The binder covers a group of β-strands, their adjoining loops and part of a helix on a bacterial SpoVG family protein. Several arginines lie across this surface, among aromatic and small side chains. The binder is a three-helix miniprotein of 69 residues. All structures and outcomes here are computed predictions, and none has been tested in the laboratory.

Target sequence: MSKGNGEVMSVTILPNTKSSPQGKLADAEVIFGAASGPLNGLRLIGFAVWERRDGGRNVTFPARQYSVNGERRSFALLRPANGDASVQDAIRQSILDAYSRFEAAS

Starting binder sequence: GKPVKLNEKQIKQYFTDYIMHLKIFDKEKMIRFFIEDYEKEYSLTKKQKKELKKILEKGWKEFEEDYLN

The predicted pose of the binder on its target:
Amino acid sequence: MSKGNGEVMSVTILPNTKSSPQGKLADAEVIFGAASGPLNGLRLIGFAVWERRDGGRNVTFPARQYSVNGERRSFALLRPANGDASVQDAIRQSILDAYSRFEAAS
Amino acid sequence: GKPVKLNEKQIKQYFTDYIMHLKIFDKEKMIRFFIEDYEKEYSLTKKQKKELKKILEKGWKEFEEDYLN
């Protein structure tokens, strides 16, 4: 990812200072930069960083919830366009890296 | 739906995300919901549906170890 005028995106970490939900370390937001074309200046909210029981970290993606026959379901908003779920790995890693930097600077 | 090649590691990660959003800690329900939603997007053969269920059962066990116990 480039920085400054040509960057694709940056990540903002919003630490969870509350005791709940259990295991939630932070919310995260992606801000799109100049290299993102029509997305430049937009912000995608709704990511979260979670701690596993072993101390590792995981990221959840923004999602809408809806109902089918009275049961809640979840629909991820940032989806692979062509069925290749690995395309999400780069943004997941960017968020984890941003959280690590935030944590180190605390 | 679209044809798909199943990737076990990615499906388990996706399933964990799904469970974390819904917070319905009922194994059979979460597996059923995930498959129903997955089939709305992708066309699965009978063999692939069996394979997907096996992957999700492994994913549930990993989720329990990582988050519930």

Each trial mutates the working design, meaning the best one so far, and is compared with it.

## Trial 1: positions 4, 10 and 42

What does V4A+Q10K+Y42L do? Predicted affinity is much lower, and the starting design stays. Gln10, in the binder's first helix, rests against the target's Ala85 and Ser86, while loop residues Val4 and Tyr42 make little or no contact. The mutant has no reliable modelled pose, so the loss cannot be traced to one mutation.

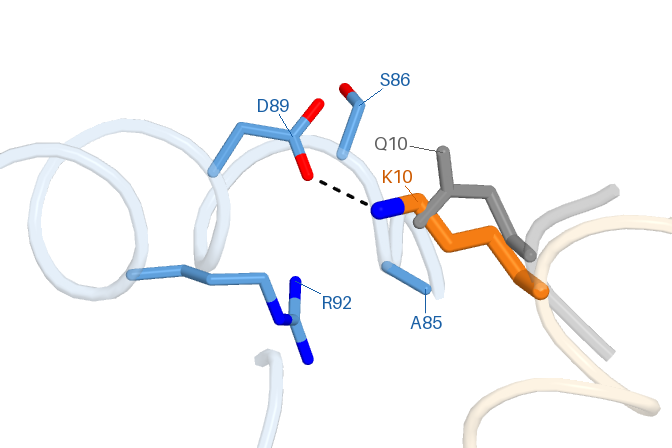
Q10K is shown near the target's Ala85, Ser86, Asp89 and Arg92, with the old side chain gray, the new one orange and target residues blue. Throughout, dashed lines are the polar contacts of just the one model drawn; only those that persist from model to model count as bonds in the text.

## Trial 2: position 33

How does F33N fare? It is a better predicted binder and becomes the working design. In the second helix, Phe33 lies against the target's Glu71 and Arg73, whereas Asn33 hydrogen-bonds to both. A small amide probably suits this charged patch better than a nonpolar ring. Nearby, the binder's Arg32 replaces Lys29 in a salt bridge with Glu71, and its Asp37 loses a hydrogen bond to the target's Tyr66.

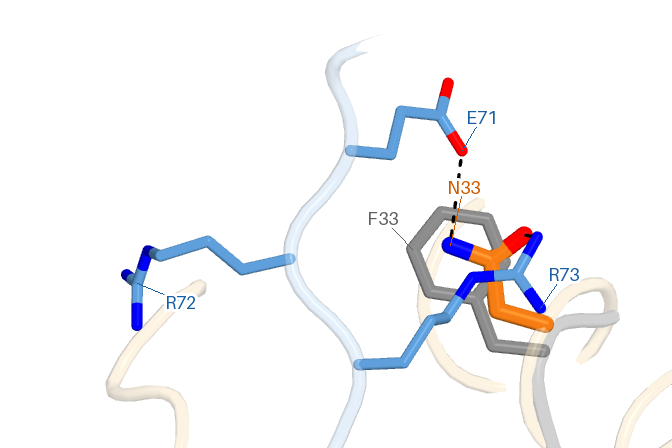
F33N is shown with the target's Glu71, Arg72 and Arg73.

## Trial 3: position 10

What comes of Q10L? Predicted binding is improved, and the mutation is kept. At this stage Gln10 touches the target's Ala85 and hydrogen-bonds to Asp89. Leucine settles against Pro80, Gly83 and Ala85, a patch that plausibly favors a hydrophobic partner. The binder's Lys9 takes up Asp89 in a salt bridge, though the Arg32 bridge disappears.

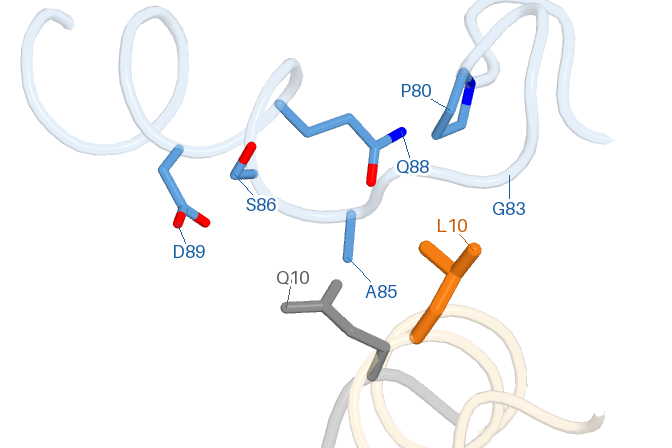
Q10L is shown with the target's Pro80, Gly83, Ala85, Ser86, Gln88 and Asp89.

## Trial 4: positions 14, 16, 22 and 23

And Y14M+T16Q+L22G+K23G? The predicted effect is strongly negative, with no dependable complex, and the set is dropped. In the working design, Tyr14 leans on the target's Arg79, Thr16 grazes Asn58, Leu22 nestles among Gln65, Arg72, Arg73 and Ser74, and Lys23 meets Trp50. Glycines remove side-chain contact and may loosen the end of the first helix, but no single cause is isolated.

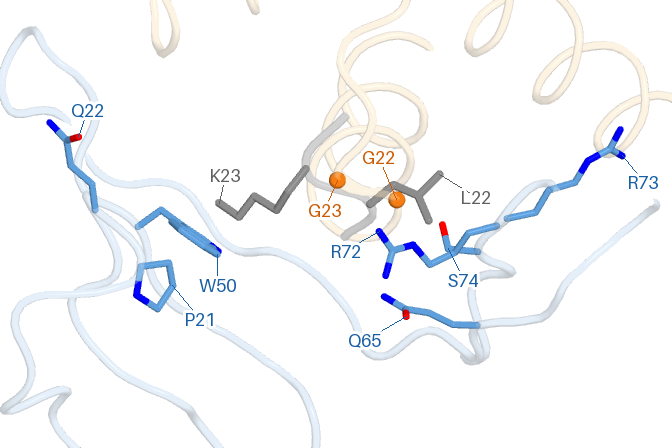
L22G+K23G is shown with the target's Pro21, Gln22, Trp50, Gln65, Arg72, Arg73 and Ser74.

## Trial 5: position 10

Does L10Y make a difference? Predicted binding is essentially unchanged, so Leu10 stays. Tyrosine keeps the target's Pro80 and Ala85 and trades Gly83 for Gln88, while the binder's Tyr14 gains a hydrogen bond to the Ala76 backbone. The site appears to accept either an aliphatic or an aromatic surface.

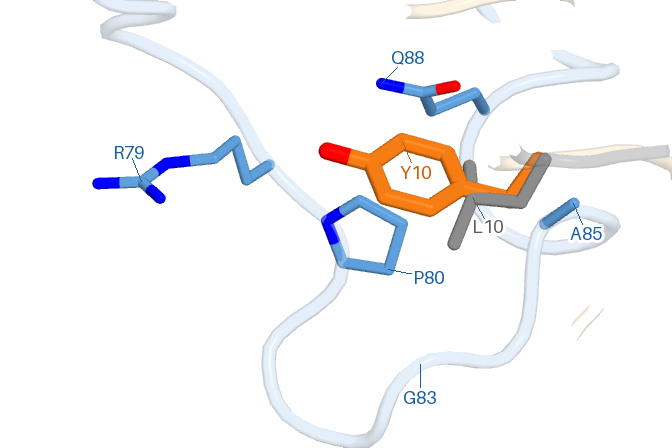
L10Y is shown with the target's Arg79, Pro80, Gly83, Ala85 and Gln88.

## Trial 6: positions 37, 41, 64 and 68

What follows from D37N+E41W+E64L+L68Y? This is a far poorer predicted binder, without a trustworthy pose, and it is discarded. Asp37 and Glu41 in the second helix form salt bridges with the target's Arg73 and Arg79, whereas Glu64 and Leu68 only skim Arg53. Losing those bridges is a likely explanation, though the four mutations cannot be separated.

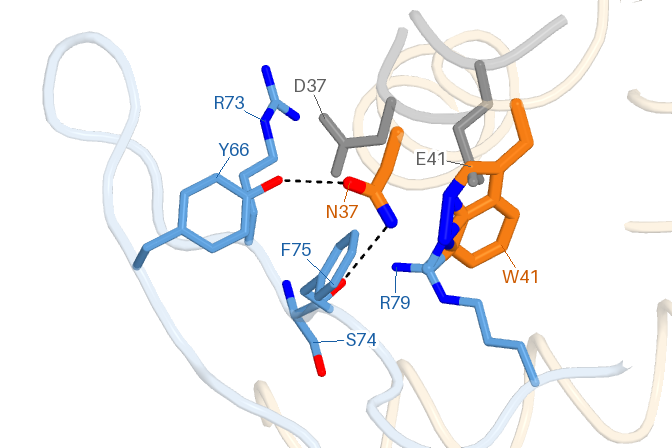
D37N+E41W is shown with the target's Tyr66, Arg73, Ser74, Phe75 and Arg79.

## Trial 7: positions 9, 17 and 18

How does K9T+D17N+Y18F compare? Predicted affinity is lower, and the working design stands. Thr9 gives up the salt bridge to the target's Asp89. Asn17 preserves aspartate's contact with Thr60 and hydrogen bond to the Phe61 backbone, and Phe18 stays on Ser74 while adding Arg73. The missing bridge may matter most, but the removal of a charge at 17 or a hydroxyl at 18 could contribute.

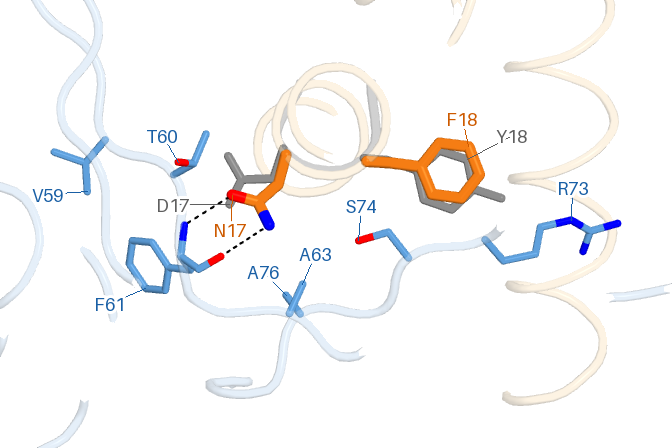
D17N+Y18F is shown with the target's Val59, Thr60, Phe61, Ala63, Arg73, Ser74 and Ala76.

## Trial 8: positions 14, 17, 18 and 65

What about Y14I+D17I+Y18S+E65V? Predicted binding is sharply reduced, no convincing complex emerges, and nothing is kept. The set removes the rings that meet the target's Arg79 and Ser74, and isoleucine cannot reproduce Asp17's side-chain hydrogen bonding. Glu65 binds Arg53 through its backbone, which valine also has, so the first-helix mutations are the likelier culprits.

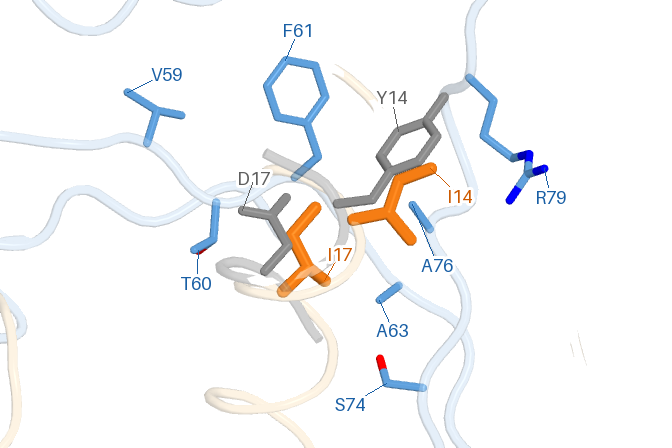
D17I+Y14I is shown with the target's Val59, Thr60, Phe61, Ala63, Ser74, Ala76 and Arg79.

## Trial 9: positions 21, 37 and 41

Where does H21Q+D37E+E41M lead? Predicted affinity is far lower and the pose is uncertain, so the set is rejected. His21 hydrogen-bonds to the target's Phe61 backbone, touches Ala63 and binds Gln65 through its own backbone. Glutamine may not match that fit. Glu37 keeps its charge on a longer arm, while Met41 cannot form the Arg79 salt bridge. Any of these could contribute.

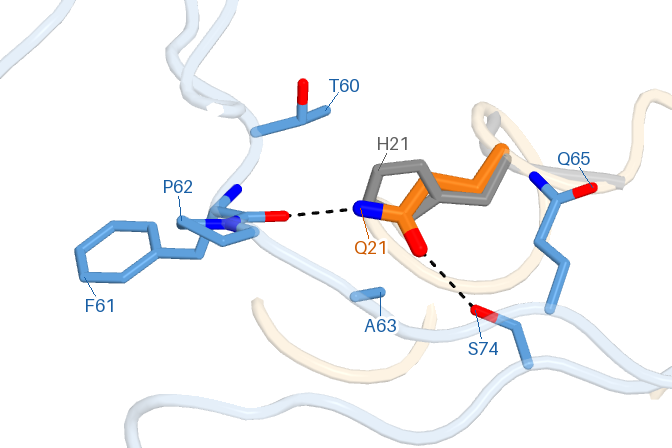
H21Q is shown with the target's Thr60, Phe61, Pro62, Ala63, Gln65 and Ser74.

## Trial 10: positions 9, 14 and 32

What is the effect of K9A+Y14F+R32F? The predicted effect is negative, and the working design is retained. Phe14 keeps the target's Arg79 and adds Ala76 and Pro80, while position 32 loses only a glancing contact with Glu71. Ala9 forfeits the Asp89 salt bridge. As in trial 7, this suggests that a positive charge at 9 is useful, without isolating it.

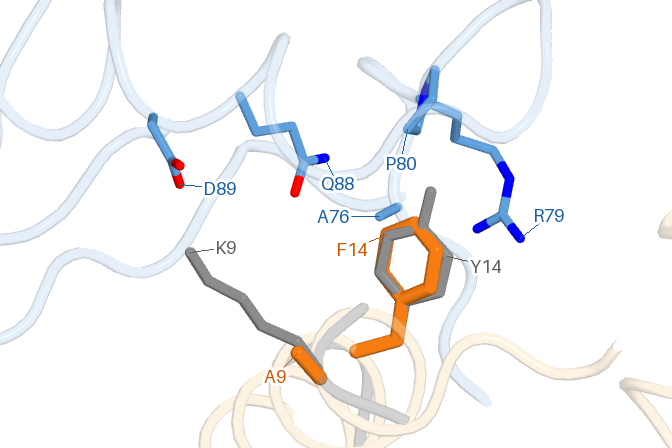
Y14F+K9A is shown with the target's Ala76, Arg79, Pro80, Gln88 and Asp89.

## Trial 11: position 66

How does D66V turn out? It is a poorer predicted binder, so Asp66 remains. In the third helix, valine still touches the target's Arg52 and keeps the backbone-to-backbone hydrogen bond with Arg53. It lacks aspartate's salt bridge to Arg52, which probably explains the loss.

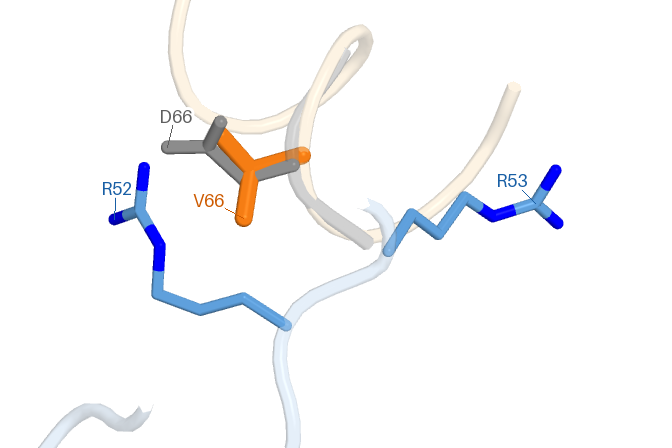
D66V is shown with the target's Arg52 and Arg53.

## Trial 12: positions 32, 41 and 65

What happens with R32Q+E41R+E65D? Predicted binding is greatly reduced, and the set is dropped. Arg41 touches the target's Phe75, but replaces the salt bridge to Arg79 with a potentially repulsive charge. Asp65 loses the backbone hydrogen bond to Arg53, and Gln32 makes no lasting contact. The charge reversal is the leading suspect.

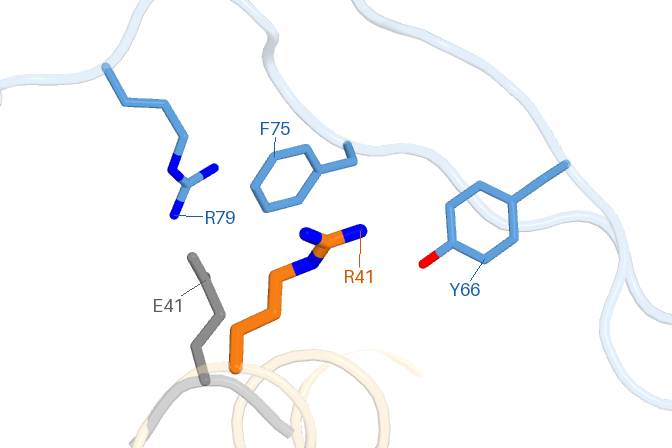
E41R is shown with the target's Tyr66, Phe75 and Arg79.

## Trial 13: positions 9, 20 and 65

And K9R+M20L+E65K? Predicted affinity is higher, and all three are carried forward. Arg9 keeps the salt bridge to the target's Asp89 and also reaches Ala85. Leu20 covers Trp50 and Thr60 as methionine does, and the binder's Tyr14 gains Ala76. Lys65 loses the backbone bond to Arg53, so that bond seems dispensable. Arginine's added contact or leucine's more restricted shape may help, but the credit cannot be divided.

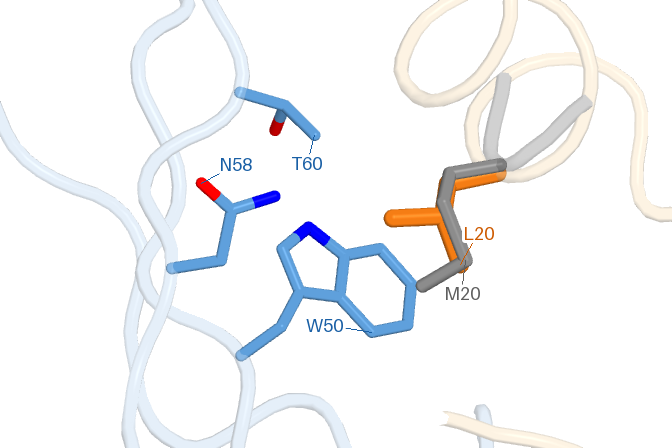
M20L is shown with the target's Trp50, Asn58 and Thr60.

## Trial 14: positions 23, 25, 38 and 54

What does K23G+F25Y+Y38F+K54E bring? The predicted effect is positive, and this becomes the working design. Gly23 drops the contact that Lys23 has by now made with the target's Pro21, and the other positions have no steady contact before or after. The contacts therefore do not explain the gain. Glycine at 23, also present in trial 4, is evidently tolerated in this setting.

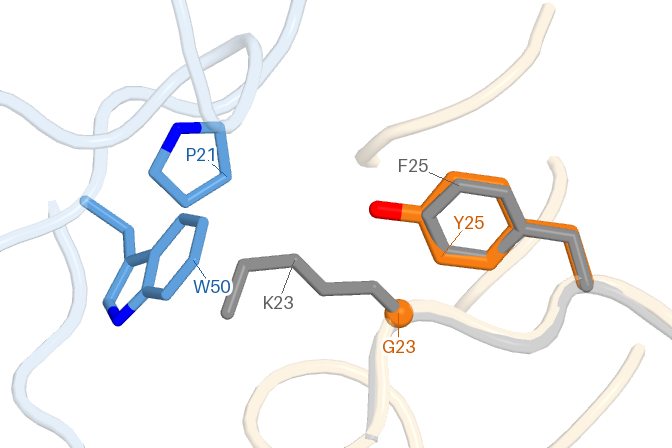
K23G+F25Y is shown with the target's Pro21 and Trp50.

## Trial 15: positions 13, 36, 41 and 67

How does Q13A+E36Q+E41I+Y67P do? It is a much poorer predicted binder that cannot be placed reliably, and it is set aside. Gln13 hydrogen-bonds to the target's Gln88 and Arg92, Glu36 and Glu41 pair with Arg73 and Arg79, and Tyr67 lies on Arg52 while hydrogen-bonding to Asn58. The set strips polar groups from all three helices, leaving individual costs unknown.

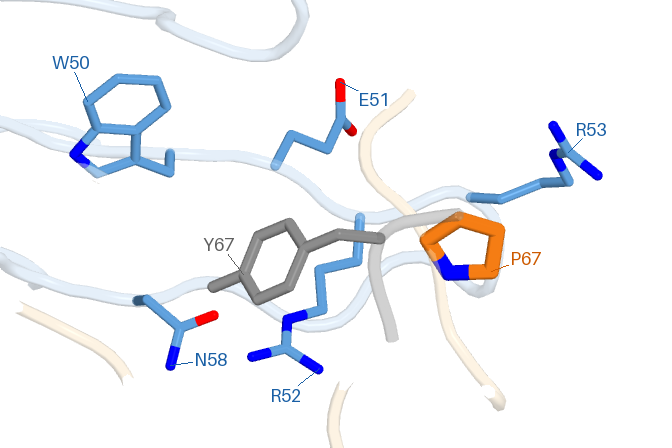
Y67P is shown with the target's Trp50, Glu51, Arg52, Arg53 and Asn58.

## Trial 16: positions 13, 22 and 32

What results from Q13L+L22K+R32K? Predicted affinity is much lower, with no credible pose, and the working design holds. Leu13 cannot make glutamine's hydrogen bonds, and Lys22 would put a positive charge where leucine fits against the target's Arg72 and Arg73. Either seems likelier to matter than replacing Arg32, which only brushes Glu71.

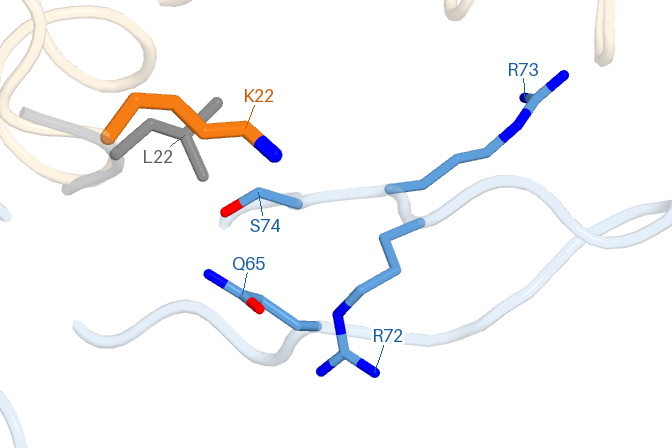
L22K is shown with the target's Gln65, Arg72, Arg73 and Ser74.

## Trial 17: position 41

What does E41P do? Predicted binding is heavily reduced, and Glu41 stays. Glutamate touches the target's Phe75 and forms a salt bridge with Arg79, whereas proline hardly reaches Arg79. Proline may also distort the second helix. Still, every variant lacking Glu41 fares far worse in prediction, which is consistent with an important role for its charge.

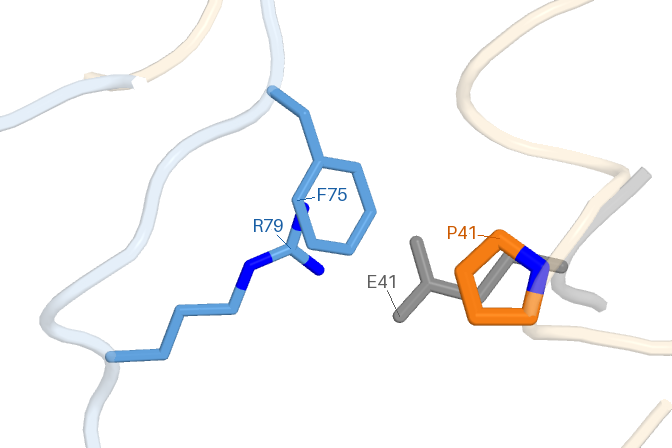
E41P is shown with the target's Phe75 and Arg79.

## The resulting design

The best design overall comes from trial 14 and carries K9R+Q10L+M20L+K23G+F25Y+F33N+Y38F+K54E+E65K. It is a far better predicted binder than the start, and its interface is modelled with confidence.

Final binder sequence: GKPVKLNERLIKQYFTDYILHLGIYDKEKMIRNFIEDFEKEYSLTKKQKKELKEILEKGWKEFEKDYLN

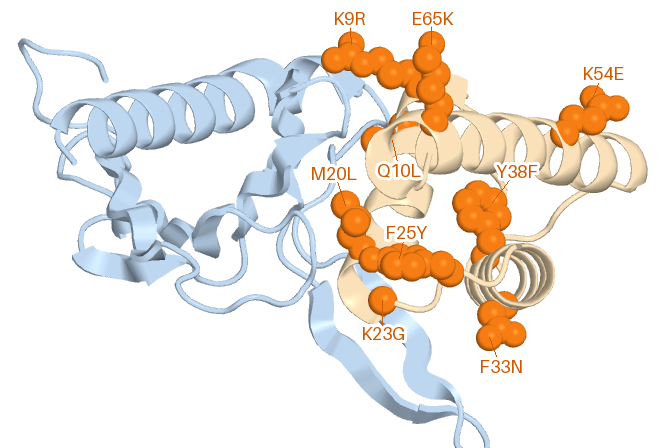
The whole final complex is shown with the target pale blue, the binder pale orange and side chains that differ from the start as orange spheres.

## What this target wants

The predictions favor acidic binder residues facing the target's arginines: Glu41 for Arg79, Asp66 for Arg52 and, on less direct evidence, Glu36 and Asp37 for Arg73. Single mutations also support a small polar amide at binder position 33, beside the target's Glu71 and Arg73, and leucine or tyrosine at 10, against its Pro80 and Ala85.

Contacts and combined mutations suggest the rest. The binder's first helix does best with a positive charge at 9 for the target's Asp89, hydrogen-bonding side chains at 13, 17 and 21, aromatic rings at 14 and 18, and hydrophobic residues at 20 and 22. Its Tyr67 adds a ring and a hydroxyl against the target's Arg52 and Asn58.

The predictions weigh against removing or reversing the acidic charges, putting proline in the contacting helices, placing glycine or lysine at 22, and replacing several interface anchors at once.